User: A lone histidine sits among the asparagines and aspartates of this site on a bacterial type III effector. What does a nanobody need to bind there?

Target: MPITTFINKVKTNQSVSFDDTMHIINEHYQYTPTTFSNGLGDNSVTNAAGSNEGSCKIFAFAQLNQLDQQHTLNLFGDFYHQDVLNDPDGNDHQNIRNFMQYGWEGIQFSETNSLRLK

Starting nanobody: DVQLVESGGGLVQPGGSLRLSCAASGFTFSDYDAGWFRQAPGKEREFIGAISWRGDEIYYAISERGRFTISRDNSKNTLYLQMNSLRPEDTAVYYCAAKERRRGPVTKPENYNYWGQGTLVTVSS

Predicted structure:
């Protein structure tokens, strides 16, 4: 599937799975593990390069394609819609939960080259 | 009979490295998130980092800049902290801790169910 077709699905609020998102990213981009931070203040955490790669790929992809906060959350599929939304007191998926609360203001990559078009 | 036992602390010169281990027993370690904290004299306990129960999510304090690496081996019920490029300000008692997955953010010490007794790391020139 072309990137533009996938982005149009996301922007028109059509459902995508986490596996759909990973397939599009891995098909079209060369990934370089990158350190990034997520959140503001006392709840901010650092994601070391090579860790939490699904979150790294999603945030890098969404930033490159200028997706807003909600469209970016939808890229996580059931990790967001079921695991996080059905368990508001939970603490799994810290990257998703921090992004829900702090949005793009809380995301900072150490390098700007996590994803490069093939 | 729940136990977390840290080892590997000691005296090291600045720029050196240490690897801390934490042996878990008396509970199903693989069902728990795990983390490292430290406490320097006269200071509050400080979050270093945490690793999820399956080892697939790893988070560090915002102040850590790649000098420390957390890992776990669930087959050995062991949590690890590799510390490189140590500085005098890293001198502290280092604690491992285990947290039920549903008890809130990994950064907050009050969310952790079980604690080790700590191992002293001294970095001195």
């Amino acid at each position: 599937m072309p990137i533009t077709t996938f982005i149009n699905k996301v922007k028109t609020n059509q459902s995508v799975s986490f596996d759909d998102t990973m397939h599009i990213i891995n098909e079209h981009y060369q990934y370089t593990p990158t350190t990034f931070s997520n959140g503001l203040g006392d709840n901010s955490v650092t994601n070391a390069a090579g860790s939490n790669e699904g979150s790294c790929k999603i945030f890098a992809f969404a930033q490159l394609n200028q997706l807003d906060q909600q469209h970016t959350l939808n890229l996580f599929g059931d990790f967001y819609h079921q695991d996080v939304l059905n368990d508001p007191d939970g603490n799994d998926h810290q990257n998703i939960r921090n992004f829900m609360q702090y949005g793009w203001e809380g995301i900072q990559f150490s390098e700007t080259n996590s994803l490069r078009l093939k | 009979d729940v136990q977390l036992v840290e080892s590997g602390g000691g005296l090291v010169q600045p720029g050196g490295s240490l690897r801390l281990s934490c042996a878990a027993s008396g509970f199903t370690f693989s069902d728990y998130d795990a983390g490292w904290f430290r406490q320097a004299p006269g200071k509050e306990r400080e979050f270093i980092g945490a690793i999820s129960w399956r080892g697939d999510e790893i988070y560090y304090a915002i102040s850590e800049r790649g000098r420390f690496t957390i890992s776990r081996d669930n087959s050995k019920n062991t949590l690890y902290l590799q510390m490189n490029s140590l500085r005098p300000e890293d001198t502290a008692v280092y604690y491992c801790a285990a947290k039920e997955r549903r008890r809130g953010p990994v950064t907050k010490p009050e969310n952790y169910n079980y604690w080790g007794q700590g191992t002293l790391v001294t970095v001195s020139s």

Advisor: All structures and outcomes here are computed by comparing predicted interfaces, not measured. Numbering is sequential along each chain, with no antibody scheme.

Initially, the binder's CDR2 meets target Val45, Asn52, His93 and Gln94, the adjoining framework lies against a target strand, and CDR3 reaches target Asp87 and Asn91.

User: Does the nanobody bind better with D33N+R103S+V106I?

Advisor: Yes, it is predicted to bind better. In CDR1, Asn33 hydrogen-bonds to target Asn91, which Asp33 only grazes. In CDR3, the larger Ile106 turns light contact with target Asn91 and Gln94 into packing, while Ser103 brushes target Asp89 instead of Asn91. Binder Tyr59 also gains contact with target Asn95. A closer fit probably helps, though the credit cannot be divided. This becomes the baseline, the design that further mutations build on.

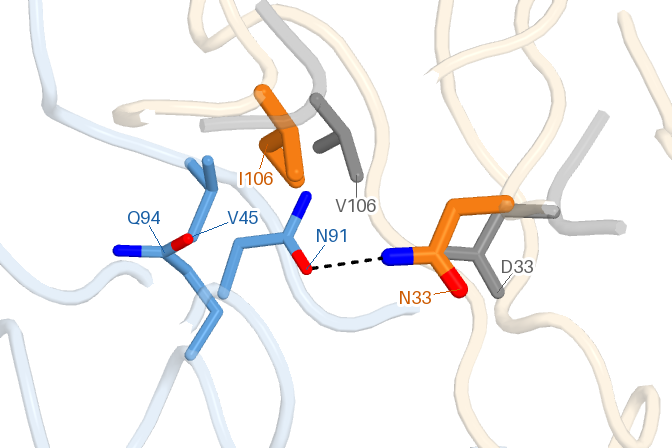
V106I and D33N beside target Val45, Asn91 and Gln94, with old side chains gray, new ones orange and target residues blue. These views use one predicted model apiece and draw its polar contacts as dashes; the discussion ignores those that don't recur across predictions.

User: Does binding rise after Y59R+G104P?

Advisor: No, predicted binding falls sharply, and the binder cannot be reliably placed. In the baseline, Tyr59 of CDR2 rests against target Val45, Asn47, Gln94 and Asn95, hydrogen-bonding to the backbone of the last two. Gly104 of CDR3 just skims target Asp89 and Asn91. Losing the ring or stiffening the loop with proline could each be responsible.

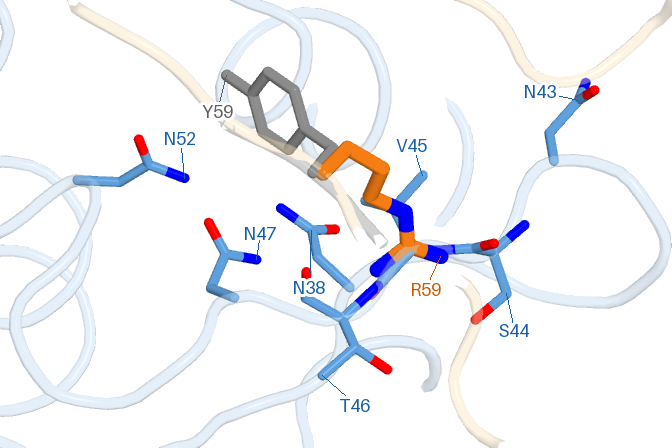
Y59R overlaid on the baseline pose, near target Val45, Thr46 and Asn47.

User: Does Y59R+P105E reduce affinity?

Advisor: Yes, it greatly reduces predicted affinity, leaving no trustworthy pose. The tyrosine goes again, and a charged glutamate replaces CDR3's Pro105, which lies against target Asn43. Suspicion falls on the shared Y59R, but neither trial isolates it.

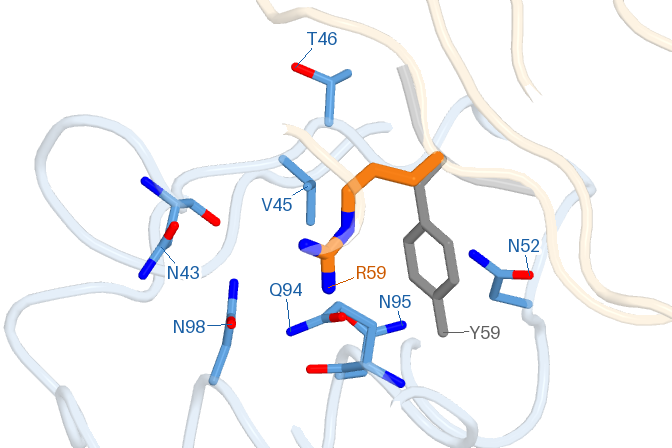
Y59R overlaid on the baseline pose, near target Val45, Gln94 and Asn95.

User: Gain, loss or no change from R101N+R102L+T107L?

Advisor: A large predicted loss, with no dependable complex. In the baseline's CDR3, Arg101 shares a backbone hydrogen bond with target Asn91, Arg102 forms a salt bridge with target Asp87, and Thr107 hydrogen-bonds to target Asp42 and Asn43. Leucine side chains offer neither charge nor hydrogen bonds, so they may suit these polar loops poorly.

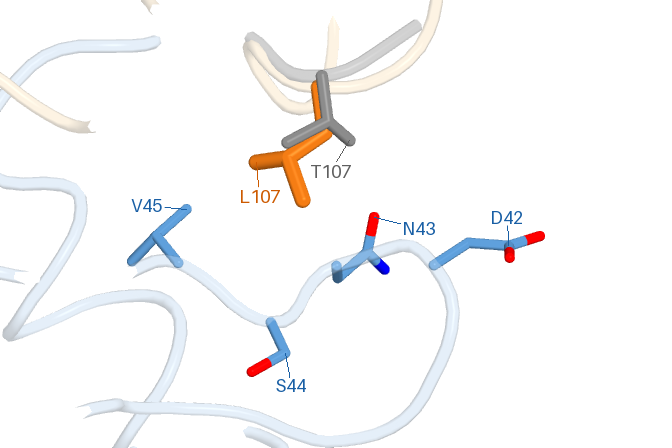
T107L beside target Asp42, Asn43, Ser44 and Val45.

User: Does it bind better with W53R?

Advisor: Yes, modelled binding improves. Trp53 in CDR2 has no consistent partner, whereas arginine forms a salt bridge with target Asp92. Binder Glu57 also gains a hydrogen bond to the backbone of target Gln94. Matching an acidic loop with a positive charge is the likely benefit, and W53R joins the baseline.

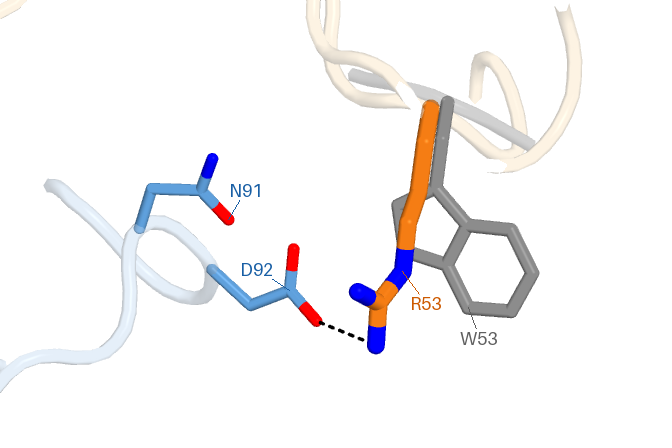
W53R beside target Asn91 and Asp92.

User: Does binding rise after E57S+R101K+P105F?

Advisor: No, it is predicted to fall steeply, and the binder's placement is uncertain. In the baseline, Glu57 of CDR2 hydrogen-bonds to target His93 and to the backbone of His93 and Gln94. Binder Arg101 now pairs with target Asp87, and binder Pro105 meets target Asn43. Disturbing any of these could explain the drop.

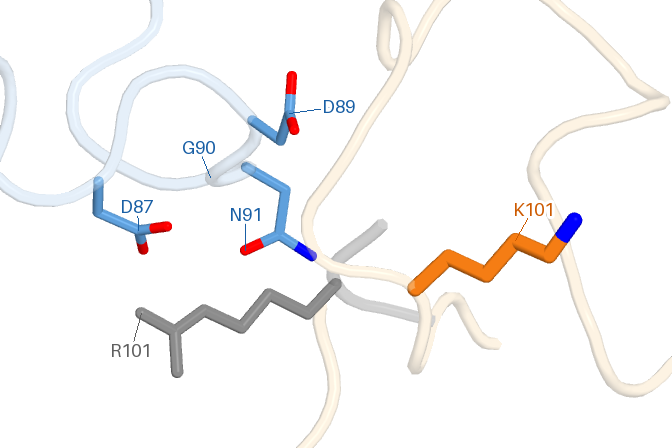
R101K beside target Asp87, Asp89, Gly90 and Asn91.

User: Does E57N alone reduce affinity?

Advisor: Yes, computed affinity drops greatly, and no reliable pose emerges. Asparagine is shorter than glutamate and neutral, so the bonds to target His93 and Gln94 probably need the carboxylate's reach, its charge or both.

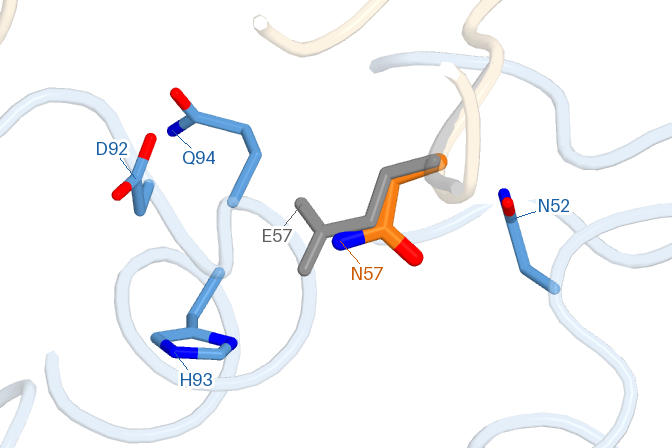
E57N overlaid on the baseline pose, near target Asp92, His93 and Gln94.

User: Gain, loss or no change from R54K+P105I?

Advisor: Essentially no predicted change. Neither arginine nor lysine at CDR2 position 54 keeps hold of the target, and Ile105 rests on target Asn43 as proline does. Binder Arg101 gains a backbone hydrogen bond to target Asn91 without evident benefit. The baseline stands.

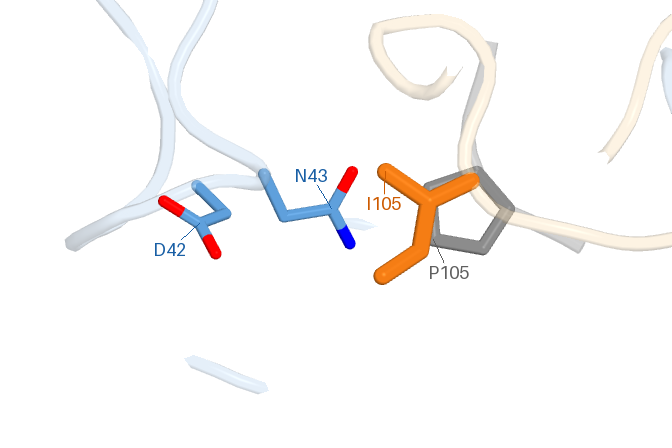
P105I beside target Asp42 and Asn43.

User: Does it bind better with R53G+I58F?

Advisor: No, predicted binding is far worse, with no convincing placement. Glycine cannot keep the salt bridge to target Asp92. CDR2's Ile58 bonds to target Asn52 through its backbone, which a bulky phenylalanine might displace. Either mutation could be the cause.

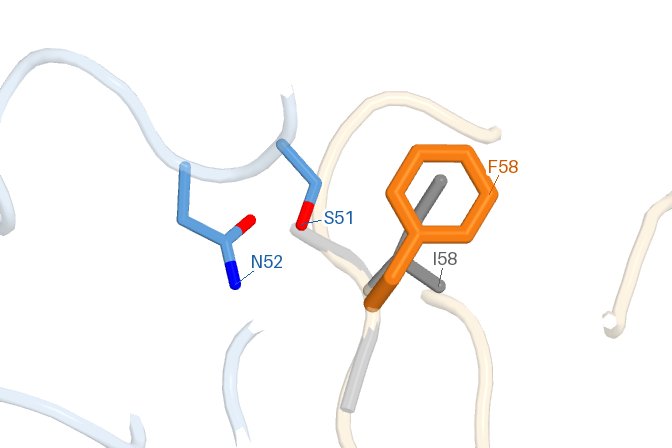
I58F beside target Ser51 and Asn52.

User: Does binding rise after E57T?

Advisor: No, modelled binding falls sharply, and the pose is again unresolved. Like serine and asparagine, threonine is short and uncharged, reinforcing the inference that target His93 and Gln94 favor a long, acidic partner.

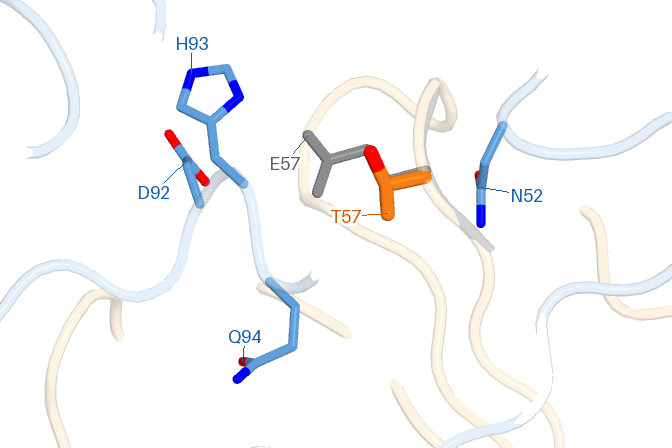
E57T overlaid on the baseline pose, near target Asp92, His93 and Gln94.

User: Does D56Y+Y59F reduce affinity?

Advisor: Yes, expected affinity is much lower. Phe59 keeps the ring's packing but lacks the hydroxyl that bonds to the backbone of target Gln94 and Asn95. In CDR2, Tyr56 lies against target Phe79 and His93, whereas Asp56 only grazes target Asn52. Binder Glu57 and Ala61 lose hydrogen bonds to target His93 and Thr46 respectively, and binder Lys108 stops packing against target Asp42. The new packing apparently cannot offset these losses, though either mutation may be to blame.

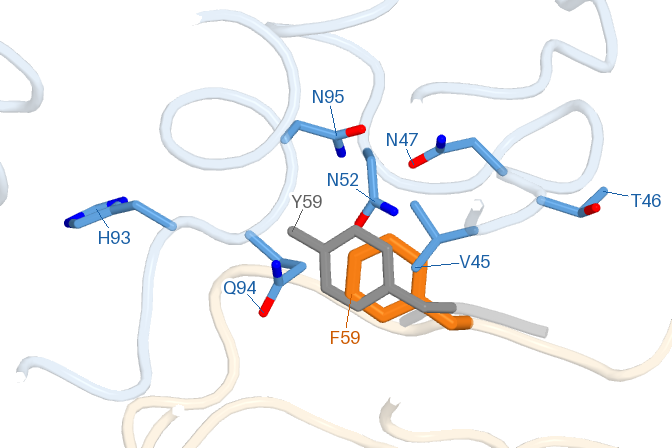
Y59F beside target Val45, Asn47, Gln94 and Asn95.

User: Gain, loss or no change from D31S+P105I?

Advisor: A predicted gain, and both mutations enter the baseline. The contacts do not explain it: CDR1 position 31 has no lasting partner either way, and position 105 still meets target Asn43. Since P105I is neutral alongside R54K, removing a negative charge from a binder facing acidic loops may help, but that is conjecture.

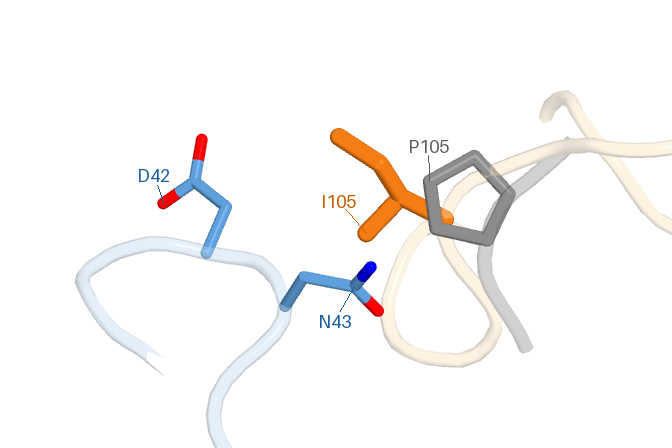
P105I beside target Asp42 and Asn43.

User: Does it bind better with Y59F+I106T?

Advisor: No, the prediction is far worse and gives no dependable pose. Binder Tyr59 loses its hydroxyl, while a smaller, polar threonine replaces CDR3's Ile106 against target Val45 and Gln94. Both mutations plausibly weaken the same patch.

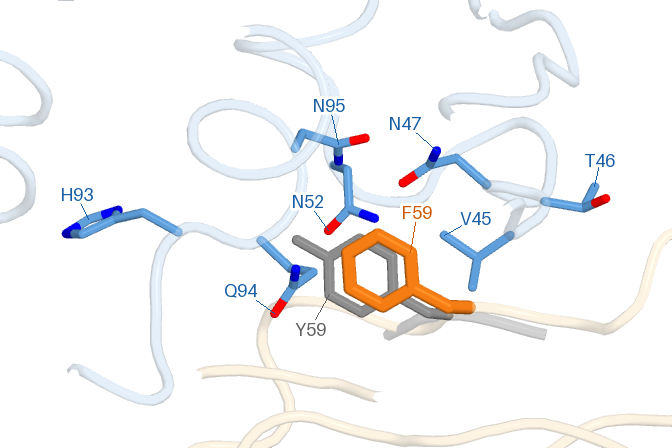
Y59F beside target Val45, Asn47, Gln94 and Asn95.

User: Does binding rise after Y59R alone?

Advisor: No, computed binding falls steeply, and the binder cannot be placed with confidence. This mutation is damaging by itself, probably because a flexible, charged arginine cannot reproduce tyrosine's fit among target Val45, Asn47, Gln94 and Asn95.

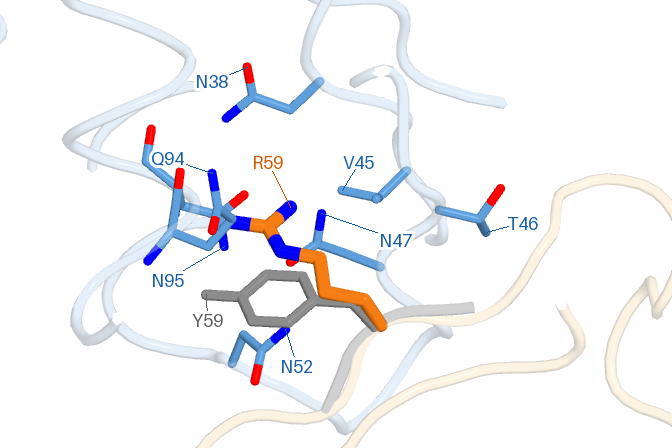
Y59R overlaid on the baseline pose, near target Val45, Asn47, Gln94 and Asn95.

User: Does R101K+G104T reduce affinity?

Advisor: No, it raises predicted affinity. Binder Gly104 has no stable contact in this baseline, but Thr104 nestles against target Asp89 and Arg97, and its backbone bonds to target Gln94. Lys101 trades arginine's salt bridge with target Asp87 for a backbone hydrogen bond to target Asn91, which binder Lys99 now also bonds to. These gains seem to outweigh losing Glu57's bond to the target His93 side chain and Ser103's packing against target Asp89. Both mutations join the baseline.

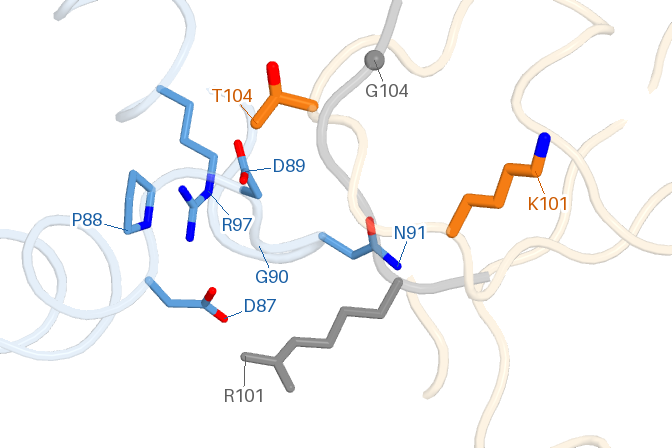
G104T and R101K beside target Asp87, Asp89, Asn91 and Arg97.

User: Gain, loss or no change from Y59S?

Advisor: A predicted loss. Of tyrosine's target partners, the small serine keeps only Val45, and binder Lys99 and Lys101 lose their bonds to target Asn91. Binder Asn33 gains packing against target Asn91, as does Glu57 against target His93 and Gln94, but apparently too little to compensate.

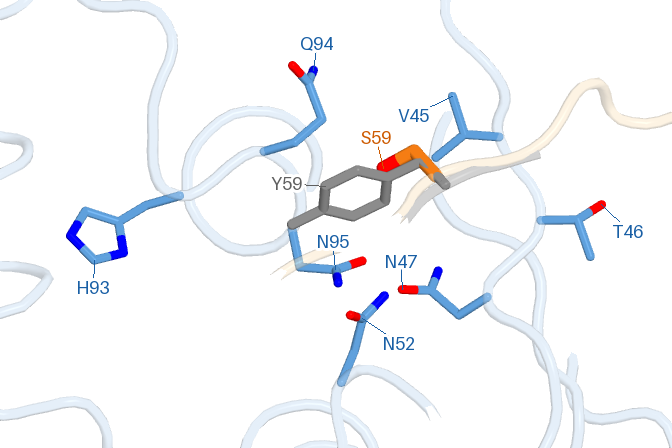
Y59S beside target Val45, Asn47, Gln94 and Asn95.

User: Does it bind better with I105A+T107V?

Advisor: No, modelled binding is much worse. In CDR3, Ala105 scarcely reaches target Asn43, where isoleucine packs. Val107 lacks the hydroxyl that bonds to the backbone of target Asp42 and only skims that stretch. Binder Lys108 loses its packing against Asp42, and binder Lys99 its bond to target Asn91, suggesting that the loop's hold loosens.

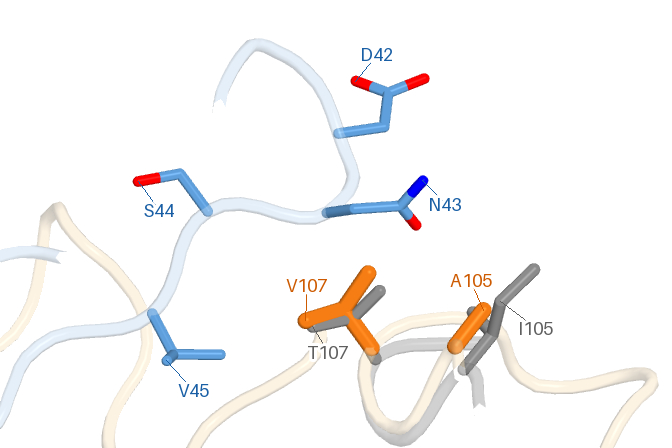
T107V and I105A beside target Asp42, Asn43, Ser44 and Val45.

User: Which design is best overall?

Advisor: The baseline carrying D31S+D33N+W53R+R101K+R103S+G104T+P105I+V106I. It is predicted to bind far better than the start, with a confidently modelled interface.

Final nanobody: DVQLVESGGGLVQPGGSLRLSCAASGFTFSSYNAGWFRQAPGKEREFIGAISRRGDEIYYAISERGRFTISRDNSKNTLYLQMNSLRPEDTAVYYCAAKEKRSTIITKPENYNYWGQGTLVTVSS

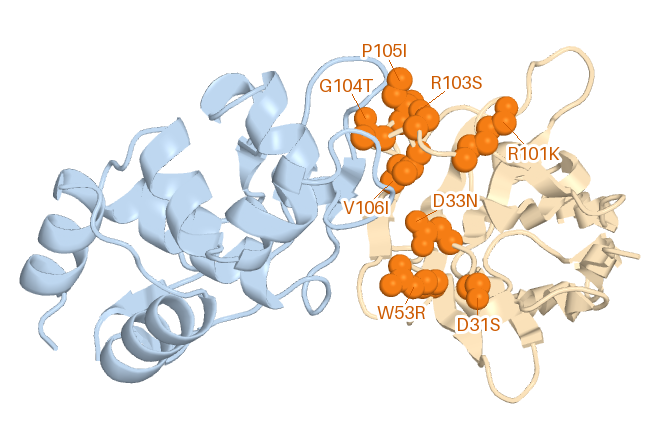
The final complex, with the target pale blue, the binder pale orange and side chains that differ from the start as orange spheres.

User: What does this target want from a binder?

Advisor: The predictions most clearly favor Glu57 and Tyr59 in CDR2: a long carboxylate and a hydroxyl-bearing ring that bond to the target backbone from His93 to Asn95. Beside them, binder Ile58, Tyr60 and Ala61 supply backbone bonds to target Asn52 and Thr46. Arg53 is favored too, although its salt bridge to target Asp92 is absent from the final model.

In CDR3, they favor Arg102 and Lys108 opposite target Asp87 and Asp42, branched side chains at 104 to 106 for packing, and a hydroxyl at 107. Binder Asn33, Lys99 and Lys101 provide hydrogen bonds to target Asn91. These preferences are less certain, resting on combined mutations or contacts alone.

The predictions argue against shortening and neutralizing Glu57, replacing Tyr59, or trading CDR3's charged and hydrogen-bonding contacts for hydrophobic side chains.